Designing a minibinder against a transposon-transfer assisting protein

How does a small helical protein grip a surface that is both oily and charged? The target, a transposon-transfer assisting protein from Bacillota or possibly one domain of it, presents methionines, leucines and aromatic rings among aspartates and other polar groups. A binder has to cover the nonpolar side chains while leaving the polar ones a partner or access to water.

Target sequence: MRFTDDEWMLMMLYSPGTRTGLIAELQTMQKSLTGRDRNLRRWTASLLTKLAEMTDAEYGALDLYPDE

Starting binder, 94 residues: MDYSRVIELFEELIAIIEAIEAGGDKEALIPRFRAVVDEVKAEIKRLLLEADEEDDEDQLRYLMEKMGPVMKYVGRPGNHAAHILRDLIKRLRQ

This is the structural model for those sequences.
Amino acid sequence: MRFTDDEWMLMMLYSPGTRTGLIAELQTMQKSLTGRDRNLRRWTASLLTKLAEMTDAEYGALDLYPDE
Amino acid sequence: MDYSRVIELFEELIAIIEAIEAGGDKEALIPRFRAVVDEVKAEIKRLLLEADEEDDEDQLRYLMEKMGPVMKYVGRPGNHAAHILRDLIKRLRQ
């Protein structure tokens, strides 16, 4: 799965450590976005689609914090 | 952009970490730390929304870049988390 730099940064900010938890956090943020939040709306929608298409194992293999 | 609230929250996290490191009551301090982390998440979200609503993509990306790594370290209160937070406060004040 390929993520844009913006999507990657959103994952770093919102991930509680699991794919399903990240989906829940992003859905909660999405509810608060307005029409003026164009970039966050676009990036969040794209990221949610990609997360739904991957497995928990694929998510767990991501290196969200590469300097650990 | 006004970072005074998020800096205040970072300073509170640092204070809680220092109390834990000094042998304070973890049973009381850990729940307080987690509550402040929740406030940090809310304030970071508010700042991101402000930058996006101003149509300032560079500011939005700057915030995500600077705030993103902090979430890795605030899950585990310790000296490293306090160091990262102090460095971020210094950069935000510039």
């Amino acid at each position: 799965m390929r993520f844009t730099d913006d999507e990657w940064m959103l994952m770093m900010l919102y991930s509680p450590g699991t794919r399903t938890g990240l989906i829940a956090e992003l859905q909660t943020m999405q509810k608060s976005l307005t029409g003026r939040d164009r970039n966050l709306r676009r990036w969040t929608a794209s990221l949610l689609t990609k997360l739904a298409e991957m497995t928990d194992a694929e998510y767990g293999a991501l290196d969200l914090y590469p300097d650990e | 952009m006004d970072y005074s609230r998020v800096i205040e929250l970072f300073e509170e996290l640092i204070a809680i970490i220092e109390a834990i490191e000094a042998g304070g009551d973890k049973e009381a301090l850990i729940p307080r730390f987690r509550a402040v982390v929740d406030e940090v998440k809310a304030e970071i979200k508010r700042l991101l929304l402000e930058a996006d609503e101003e149509d300032d993509e560079d500011q939005l990306r700057y915030l995500m870049e600077k705030m993103g790594p902090v979430m890795k370290y605030v899950g585990r209160p310790g000296n490293h988390a306090a160091h990262i937070l102090r460095d971020l406060i210094k950069r935000l004040r510039q």

All structures and binding outcomes here come from computer prediction, not from measurement. Every mutation is in the binder, and each trial is compared with the working design, the best one so far.

1. How does the Lys45Ala variant bind compared with the starting design? Lys45, in the binder's helix 2, rests against target Met29 and hydrogen-bonds to target Ser32. Result: it is predicted to bind about as well, and the working design stands. Alanine makes no lasting contact, which suggests that the lysine contributes little.

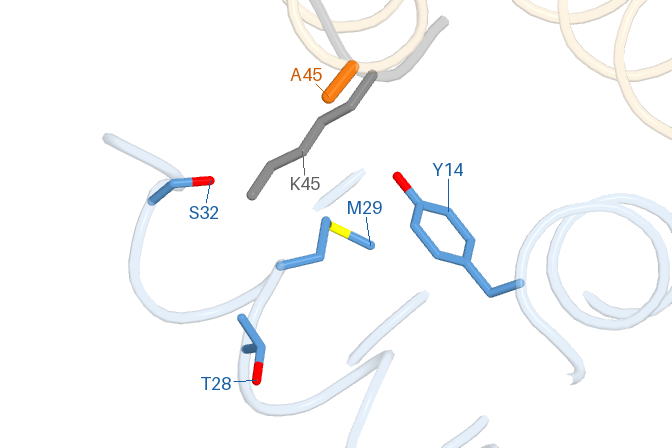
Lys45Ala near target Tyr14, Met29 and Ser32, with the old side chain gray, the new one orange and target residues blue. Here and below, any dashes link polar atoms that lie close in one sampled model; a bond that most other predictions lack is treated as absent in the text.

2. In which direction does Lys45Arg push binding? The same lysine, touching target Met29 and Ser32, is replaced. Result: upward, in the prediction, and this becomes the working design. Arginine hydrogen-bonds to the backbone of target Leu13, lies against Tyr14 and forms a salt bridge with Glu25. Its longer reach and flat guanidinium group probably find partners that lysine misses.

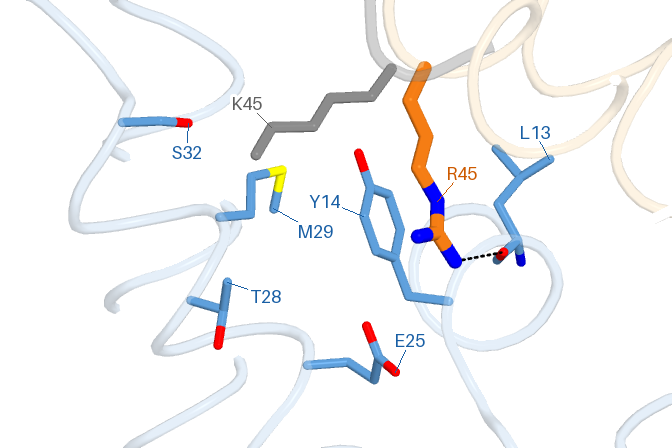
Lys45Arg with target Leu13, Tyr14, Glu25 and Met29.

3. What is your best estimate for Ala42Glu: stronger, weaker or unchanged binding? Ala42, in helix 2, has no regular contact with the target. Result: weaker, by the computed estimate, so it is dropped. Glutamate makes no contact either, but binder Arg45 loses its hydrogen bond to target Leu13. An acid one helical turn away may draw the arginine aside.

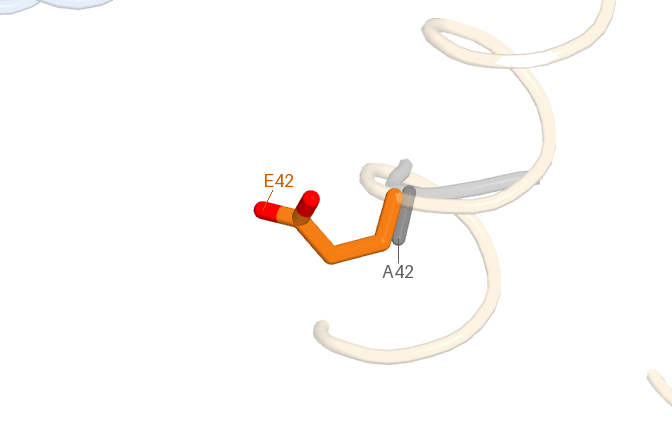
Ala42Glu, with no target residue near enough to draw.

4. Any binding penalty from Gly68Glu+Met71Pro? In helix 3, Gly68 grazes target Met12, Leu13 and Tyr65, while Met71 leans on Leu13 and Tyr65. Result: yes, a predicted penalty, and the pair is discarded. Glu68 meets target Met12 and Pro66, Pro71 loses touch, and the binder shifts. Proline may distort the helix or glutamate may crowd the interface; the trial cannot separate them.

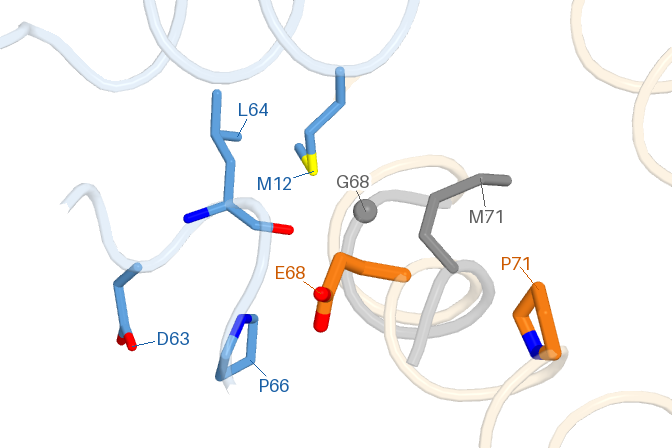
Gly68Glu+Met71Pro near target Met12, Asp63 and Pro66, with the old binder laid onto the new pose.

5. How does Arg61Lys+Glu65Gln compare with the working design? In helix 3, Arg61 forms a salt bridge with target Asp6 and touches Trp43, while Glu65 only brushes target Met9. Result: modelled binding is about the same, and neither mutation is kept. Lysine preserves the salt bridge and the tryptophan contact, and glutamine remains peripheral. Either positive side chain seems to serve at position 61.

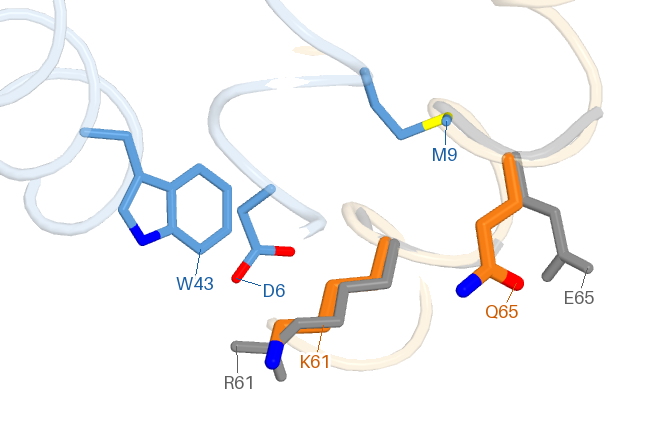
Arg61Lys+Glu65Gln with target Asp6, Met9 and Trp43.

6. Which way does Leu60Phe+Lys72Gly move binding? In helix 3, Leu60 sits against target Trp43, while Lys72 engages target Tyr65, the Pro66 backbone and, through a salt bridge, Asp67. Result: downward, as modelled, so the pair is set aside. Phenylalanine touches target Asn39, Leu40 and Trp43, but glycine merely skims Met12. Losing the lysine's hold may outweigh the extra packing, though the bulky ring could also be responsible.

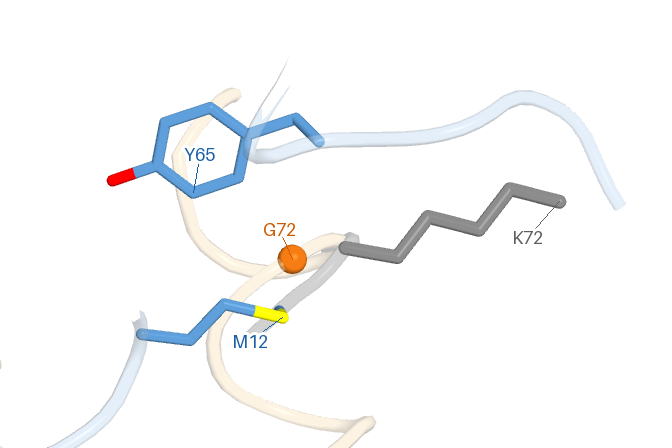
Lys72Gly near target Met12 and Tyr65, with the old binder laid onto the new pose.

7. Would you expect Tyr62Asp+Ala81Asn to strengthen, weaken or preserve binding? Neither Tyr62 in helix 3 nor Ala81 in helix 4 touches the target consistently. Result: it strengthens predicted binding, and both mutations enter the working design. The new residues also stay out of contact. Binder Ile44 and Arg45 now pack against target Leu13, and Leu48 against target Leu40, while the salt bridges to target Glu25 and Asp6 disappear. The effect appears indirect, and the contacts neither explain it clearly nor single out one mutation.

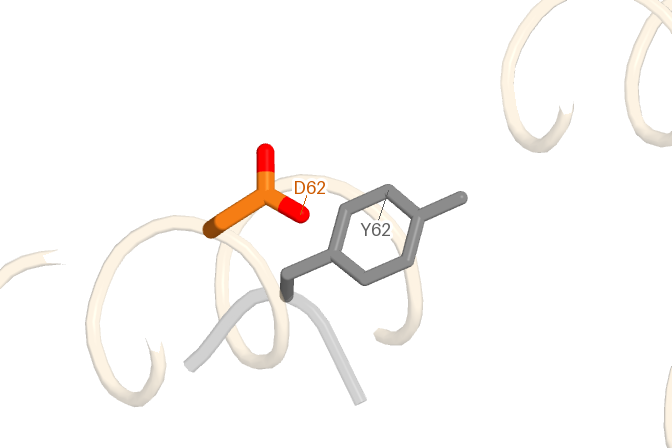
Tyr62Asp, with no target residue within drawing range.

8. Does Ala35Glu cost any binding? Ala35, in helix 2, lies clear of the target. Result: no predicted cost and no bonus either, so alanine stays. Glutamate is also out of contact, and its charge is probably accommodated by water.

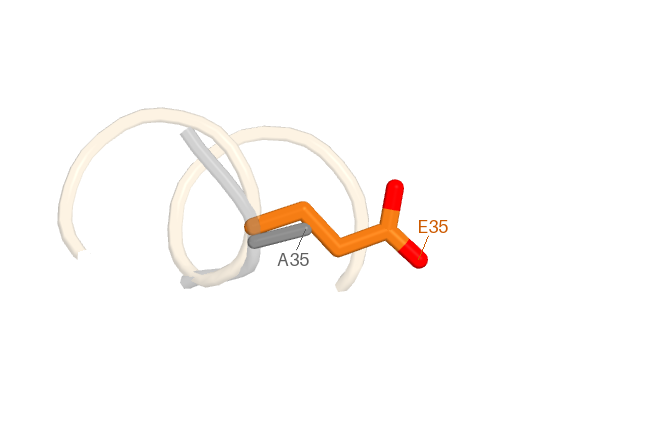
Ala35Glu, with no target residue close enough to show.

9. How does the Glu57Gln variant bind relative to the working design? Glu57, early in helix 3, is only in glancing contact with target Asn39. Result: it is predicted to bind more tightly and becomes the working design. Glutamine hydrogen-bonds to Asn39 and rests on target Trp43. The binder shifts, bringing its Lys41, Leu48 and Leu49 onto target Leu13, Met9 and Met29 respectively, and its Asp52 away from target Asp37. A neutral amide is probably easier to bury beside tryptophan, and separating the two aspartates may help too.

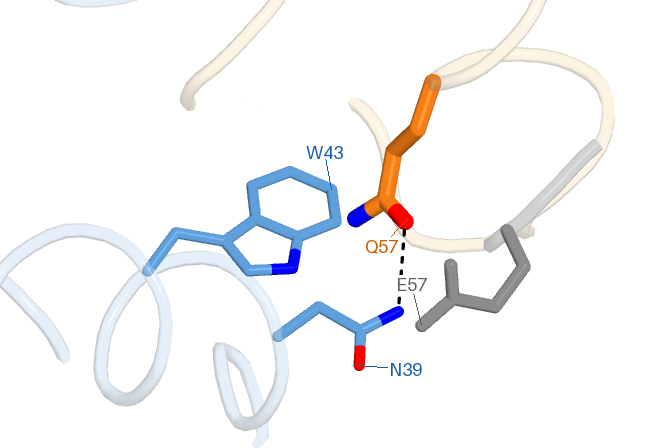
Glu57Gln with target Asn39 and Trp43, the old binder laid onto the new pose.

10. In which direction does Arg45Tyr push binding? Arg45 hydrogen-bonds to the backbone of target Leu13 and lies against Leu13 and Tyr14. Result: sharply downward, in the prediction, and arginine stays. The variant has no reliably placed binding pose, so its contacts cannot be read. A rigid ring plausibly fails to reproduce the arginine's reach and hydrogen bonding.

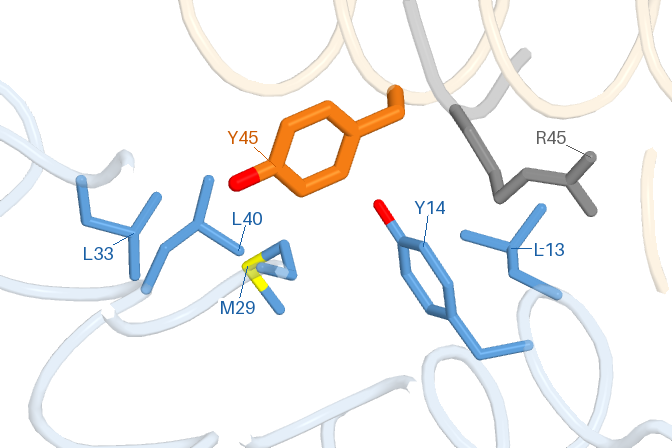
Arg45Tyr near target Leu13, Tyr14, Met29 and Leu40.

11. What is your estimate for Lys72Arg: stronger, weaker or preserved binding? Lys72 now forms a salt bridge with target Asp63 and touches Tyr65 and Asp67. Result: preserved, by the computed estimate, and lysine is retained. Arginine only skims target Tyr65, Pro66 and Asp67. Positive charge near this acidic loop may matter more than any particular salt bridge.

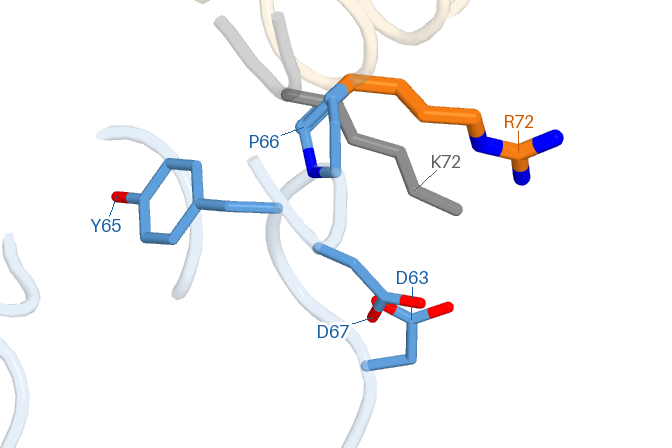
Lys72Arg with target Asp63, Tyr65, Pro66 and Asp67.

12. Any penalty from Gln57Asn? Gln57 hydrogen-bonds to target Asn39 and rests on Trp43. Result: yes, a large predicted one, and glutamine stays. Asparagine hardly reaches Asn39, the pose moves, and binder Leu48 leaves target Met9. The amide is the same but the side chain is one carbon shorter. Taken with the glutamate comparison, this suggests that both length and neutrality matter.

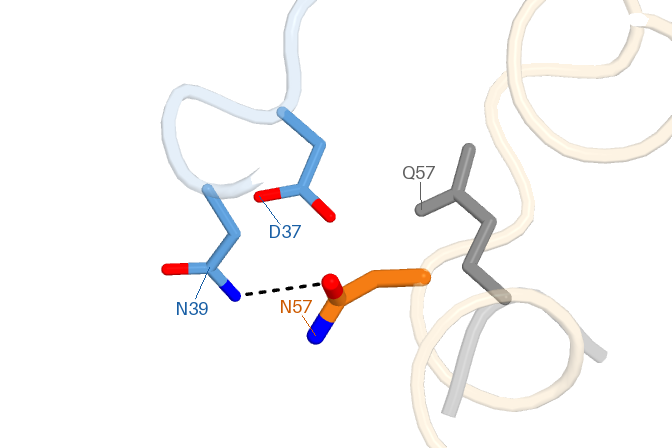
Gln57Asn near target Asp37 and Asn39, with the old binder laid onto the new pose.

13. How does Arg45Leu compare with the working design? Again the residue replaced is the arginine that engages target Leu13 and Tyr14. Result: it is predicted to bind far more weakly and is rejected. No dependable pose emerges, so nonpolar bulk seems a poor substitute for the backbone hydrogen bond. Alanine's earlier tolerance is consistent with this, since it replaced a lysine that lacked that bond.

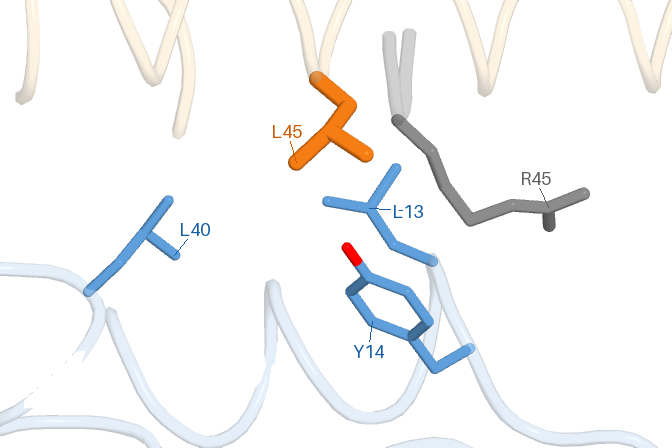
Arg45Leu with target Leu13, Tyr14 and Leu40.

14. Which way does Glu54Arg move binding? Glu54, at the start of helix 3, just brushes target Asn39. Result: downward, as computed, so it is not kept. Arginine finds no lasting partner, the binder shifts, and its Gln57 and Leu48 leave target Trp43 and Met9 respectively. Repulsion from nearby target Arg36 is possible, but the contacts do not establish a cause.

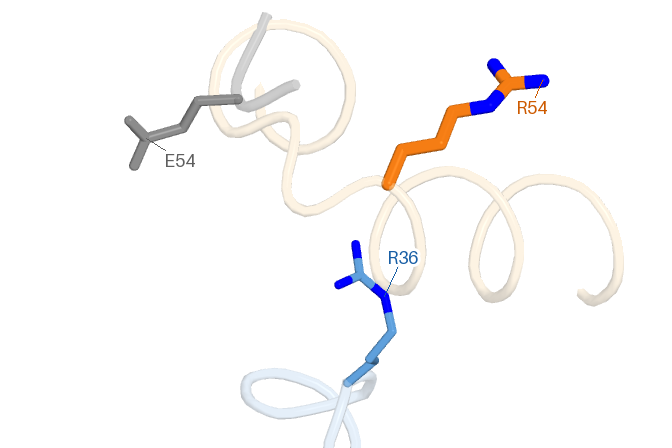
Glu54Arg near target Arg36, with the old binder laid onto the new pose.

15. Would you expect Met71Gly to strengthen, weaken or preserve binding? Met71, in helix 3, leans on target Tyr65. Result: it weakens predicted binding, and methionine stays. Glycine scarcely meets the ring, and binder Lys41 loses target Leu13. Lost packing and a more flexible helix are both plausible causes, consistent with the earlier decline when proline occupied this position.

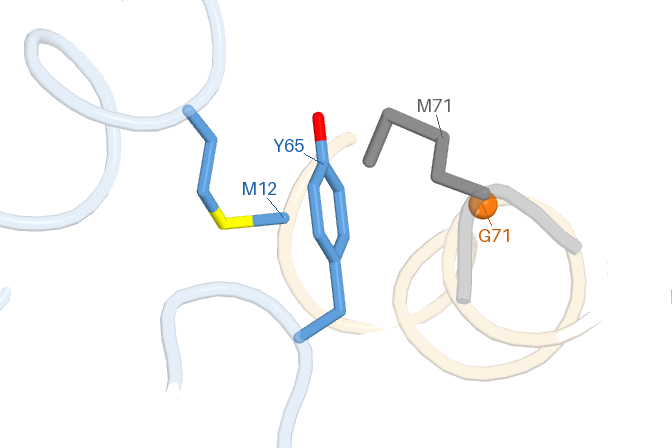
Met71Gly with target Met12 and Tyr65.

16. Does Gly68Arg carry a binding penalty? Gly68, in helix 3, lies lightly against target Met12, Tyr65 and Pro66. Result: yes, in the prediction, and glycine stays. Arginine gains a salt bridge with target Asp5 and touches Met9, but the binder moves and its Gln57 loses target Asn39 and Trp43. Variants with either glutamate or arginine here shift the pose, which suggests limited room whatever the charge.

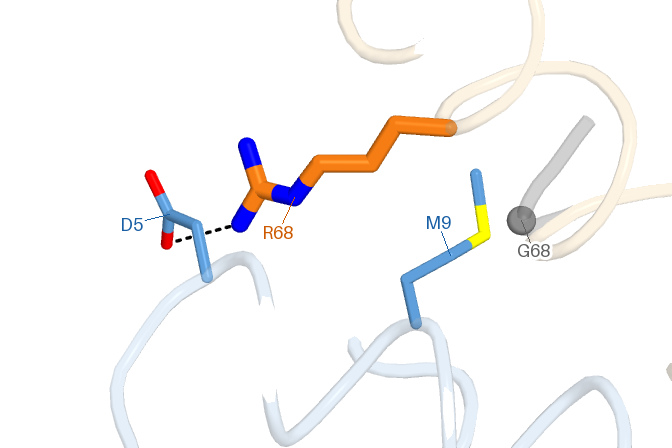
Gly68Arg with target Asp5 and Met9, the old binder laid onto the new pose.

17. How does Lys41Leu+Lys72Leu bind relative to the working design? Lys41, in helix 2, rests on target Leu13, while Lys72 engages target Asp63, Tyr65 and Asp67. Result: far more weakly, by prediction, and both lysines stay. Leu41 makes only faint contact with Leu13, and Leu72 has no steady partner. Removing two positive charges opposite an acidic target is a likely cause, although neither mutation is tested alone.

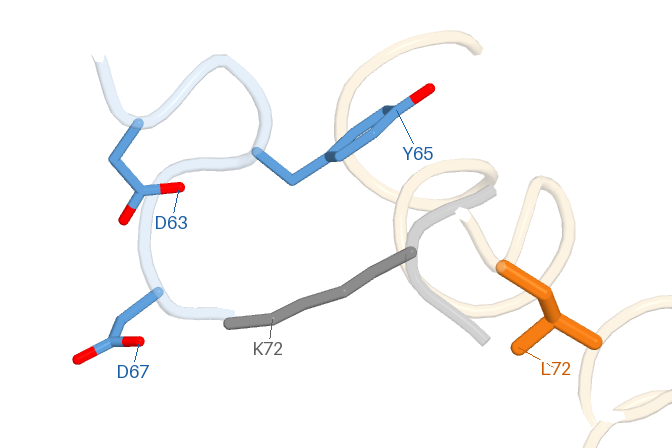
Lys72Leu near target Asp63, Tyr65 and Asp67.

18. In which direction does Leu49Asp push binding? Leu49, in helix 2, packs against target Met29. Result: steeply downward, as modelled, and leucine stays. Aspartate gives up that contact and sits close to target Asp37. Exchanging nonpolar packing for repulsion between like charges probably accounts for the loss.

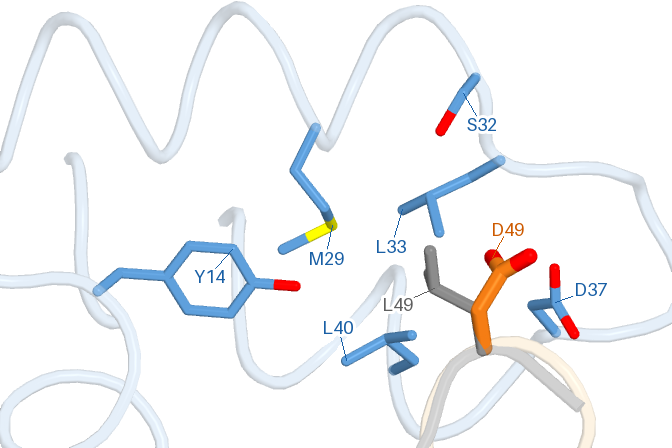
Leu49Asp with target Met29, Leu33, Asp37 and Leu40.

The best design overall comes from trial 9 and carries Lys45Arg+Glu57Gln+Tyr62Asp+Ala81Asn. It is predicted to bind far better than the starting design, with a confidently modelled interface.

Final binder: MDYSRVIELFEELIAIIEAIEAGGDKEALIPRFRAVVDEVKAEIRRLLLEADEEDDQDQLRDLMEKMGPVMKYVGRPGNHNAHILRDLIKRLRQ

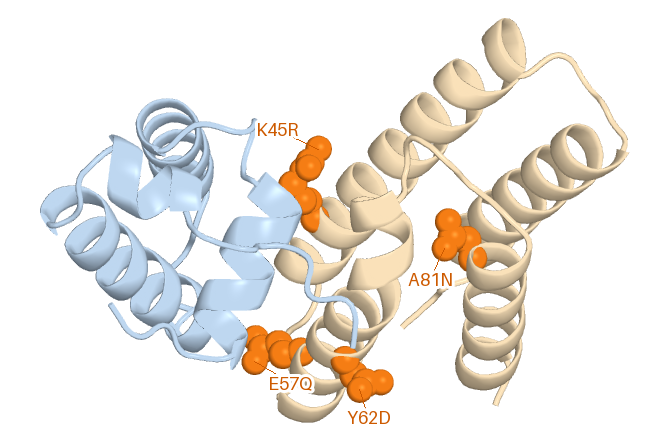
The final complex, with the target pale blue, the binder pale orange and the side chains that differ from the start as orange spheres.

So what does this target want from a binder? The predictions favor two long polar side chains: arginine at binder position 45, reaching the backbone of target Leu13 and lying against Tyr14, and glutamine at 57, meeting target Asn39 and Trp43. They also favor nonpolar packing, with Leu49 on target Met29 and Met71 on target Tyr65. Binder Ile44, Leu48 and Met64 together cover target Met9, Met12, Leu13 and Leu40, though these three binder positions are never varied.

At the acidic edges, the predictions favor positive charge at binder position 61, near target Asp6, and at 72, near target Asp63 and Asp67. Lysine and arginine each appear acceptable. Glycine seems to suit position 68, while Asp62 and Asn81 are supported only as a pair.

The predictions disfavor tyrosine or leucine at binder position 45, a shorter or acidic side chain at 57, bulk at 68, and loss of the methionine at 71. They also argue against an acid at 42 or 49, arginine at 54, and replacing the lysines at 41 and 72 together with leucine.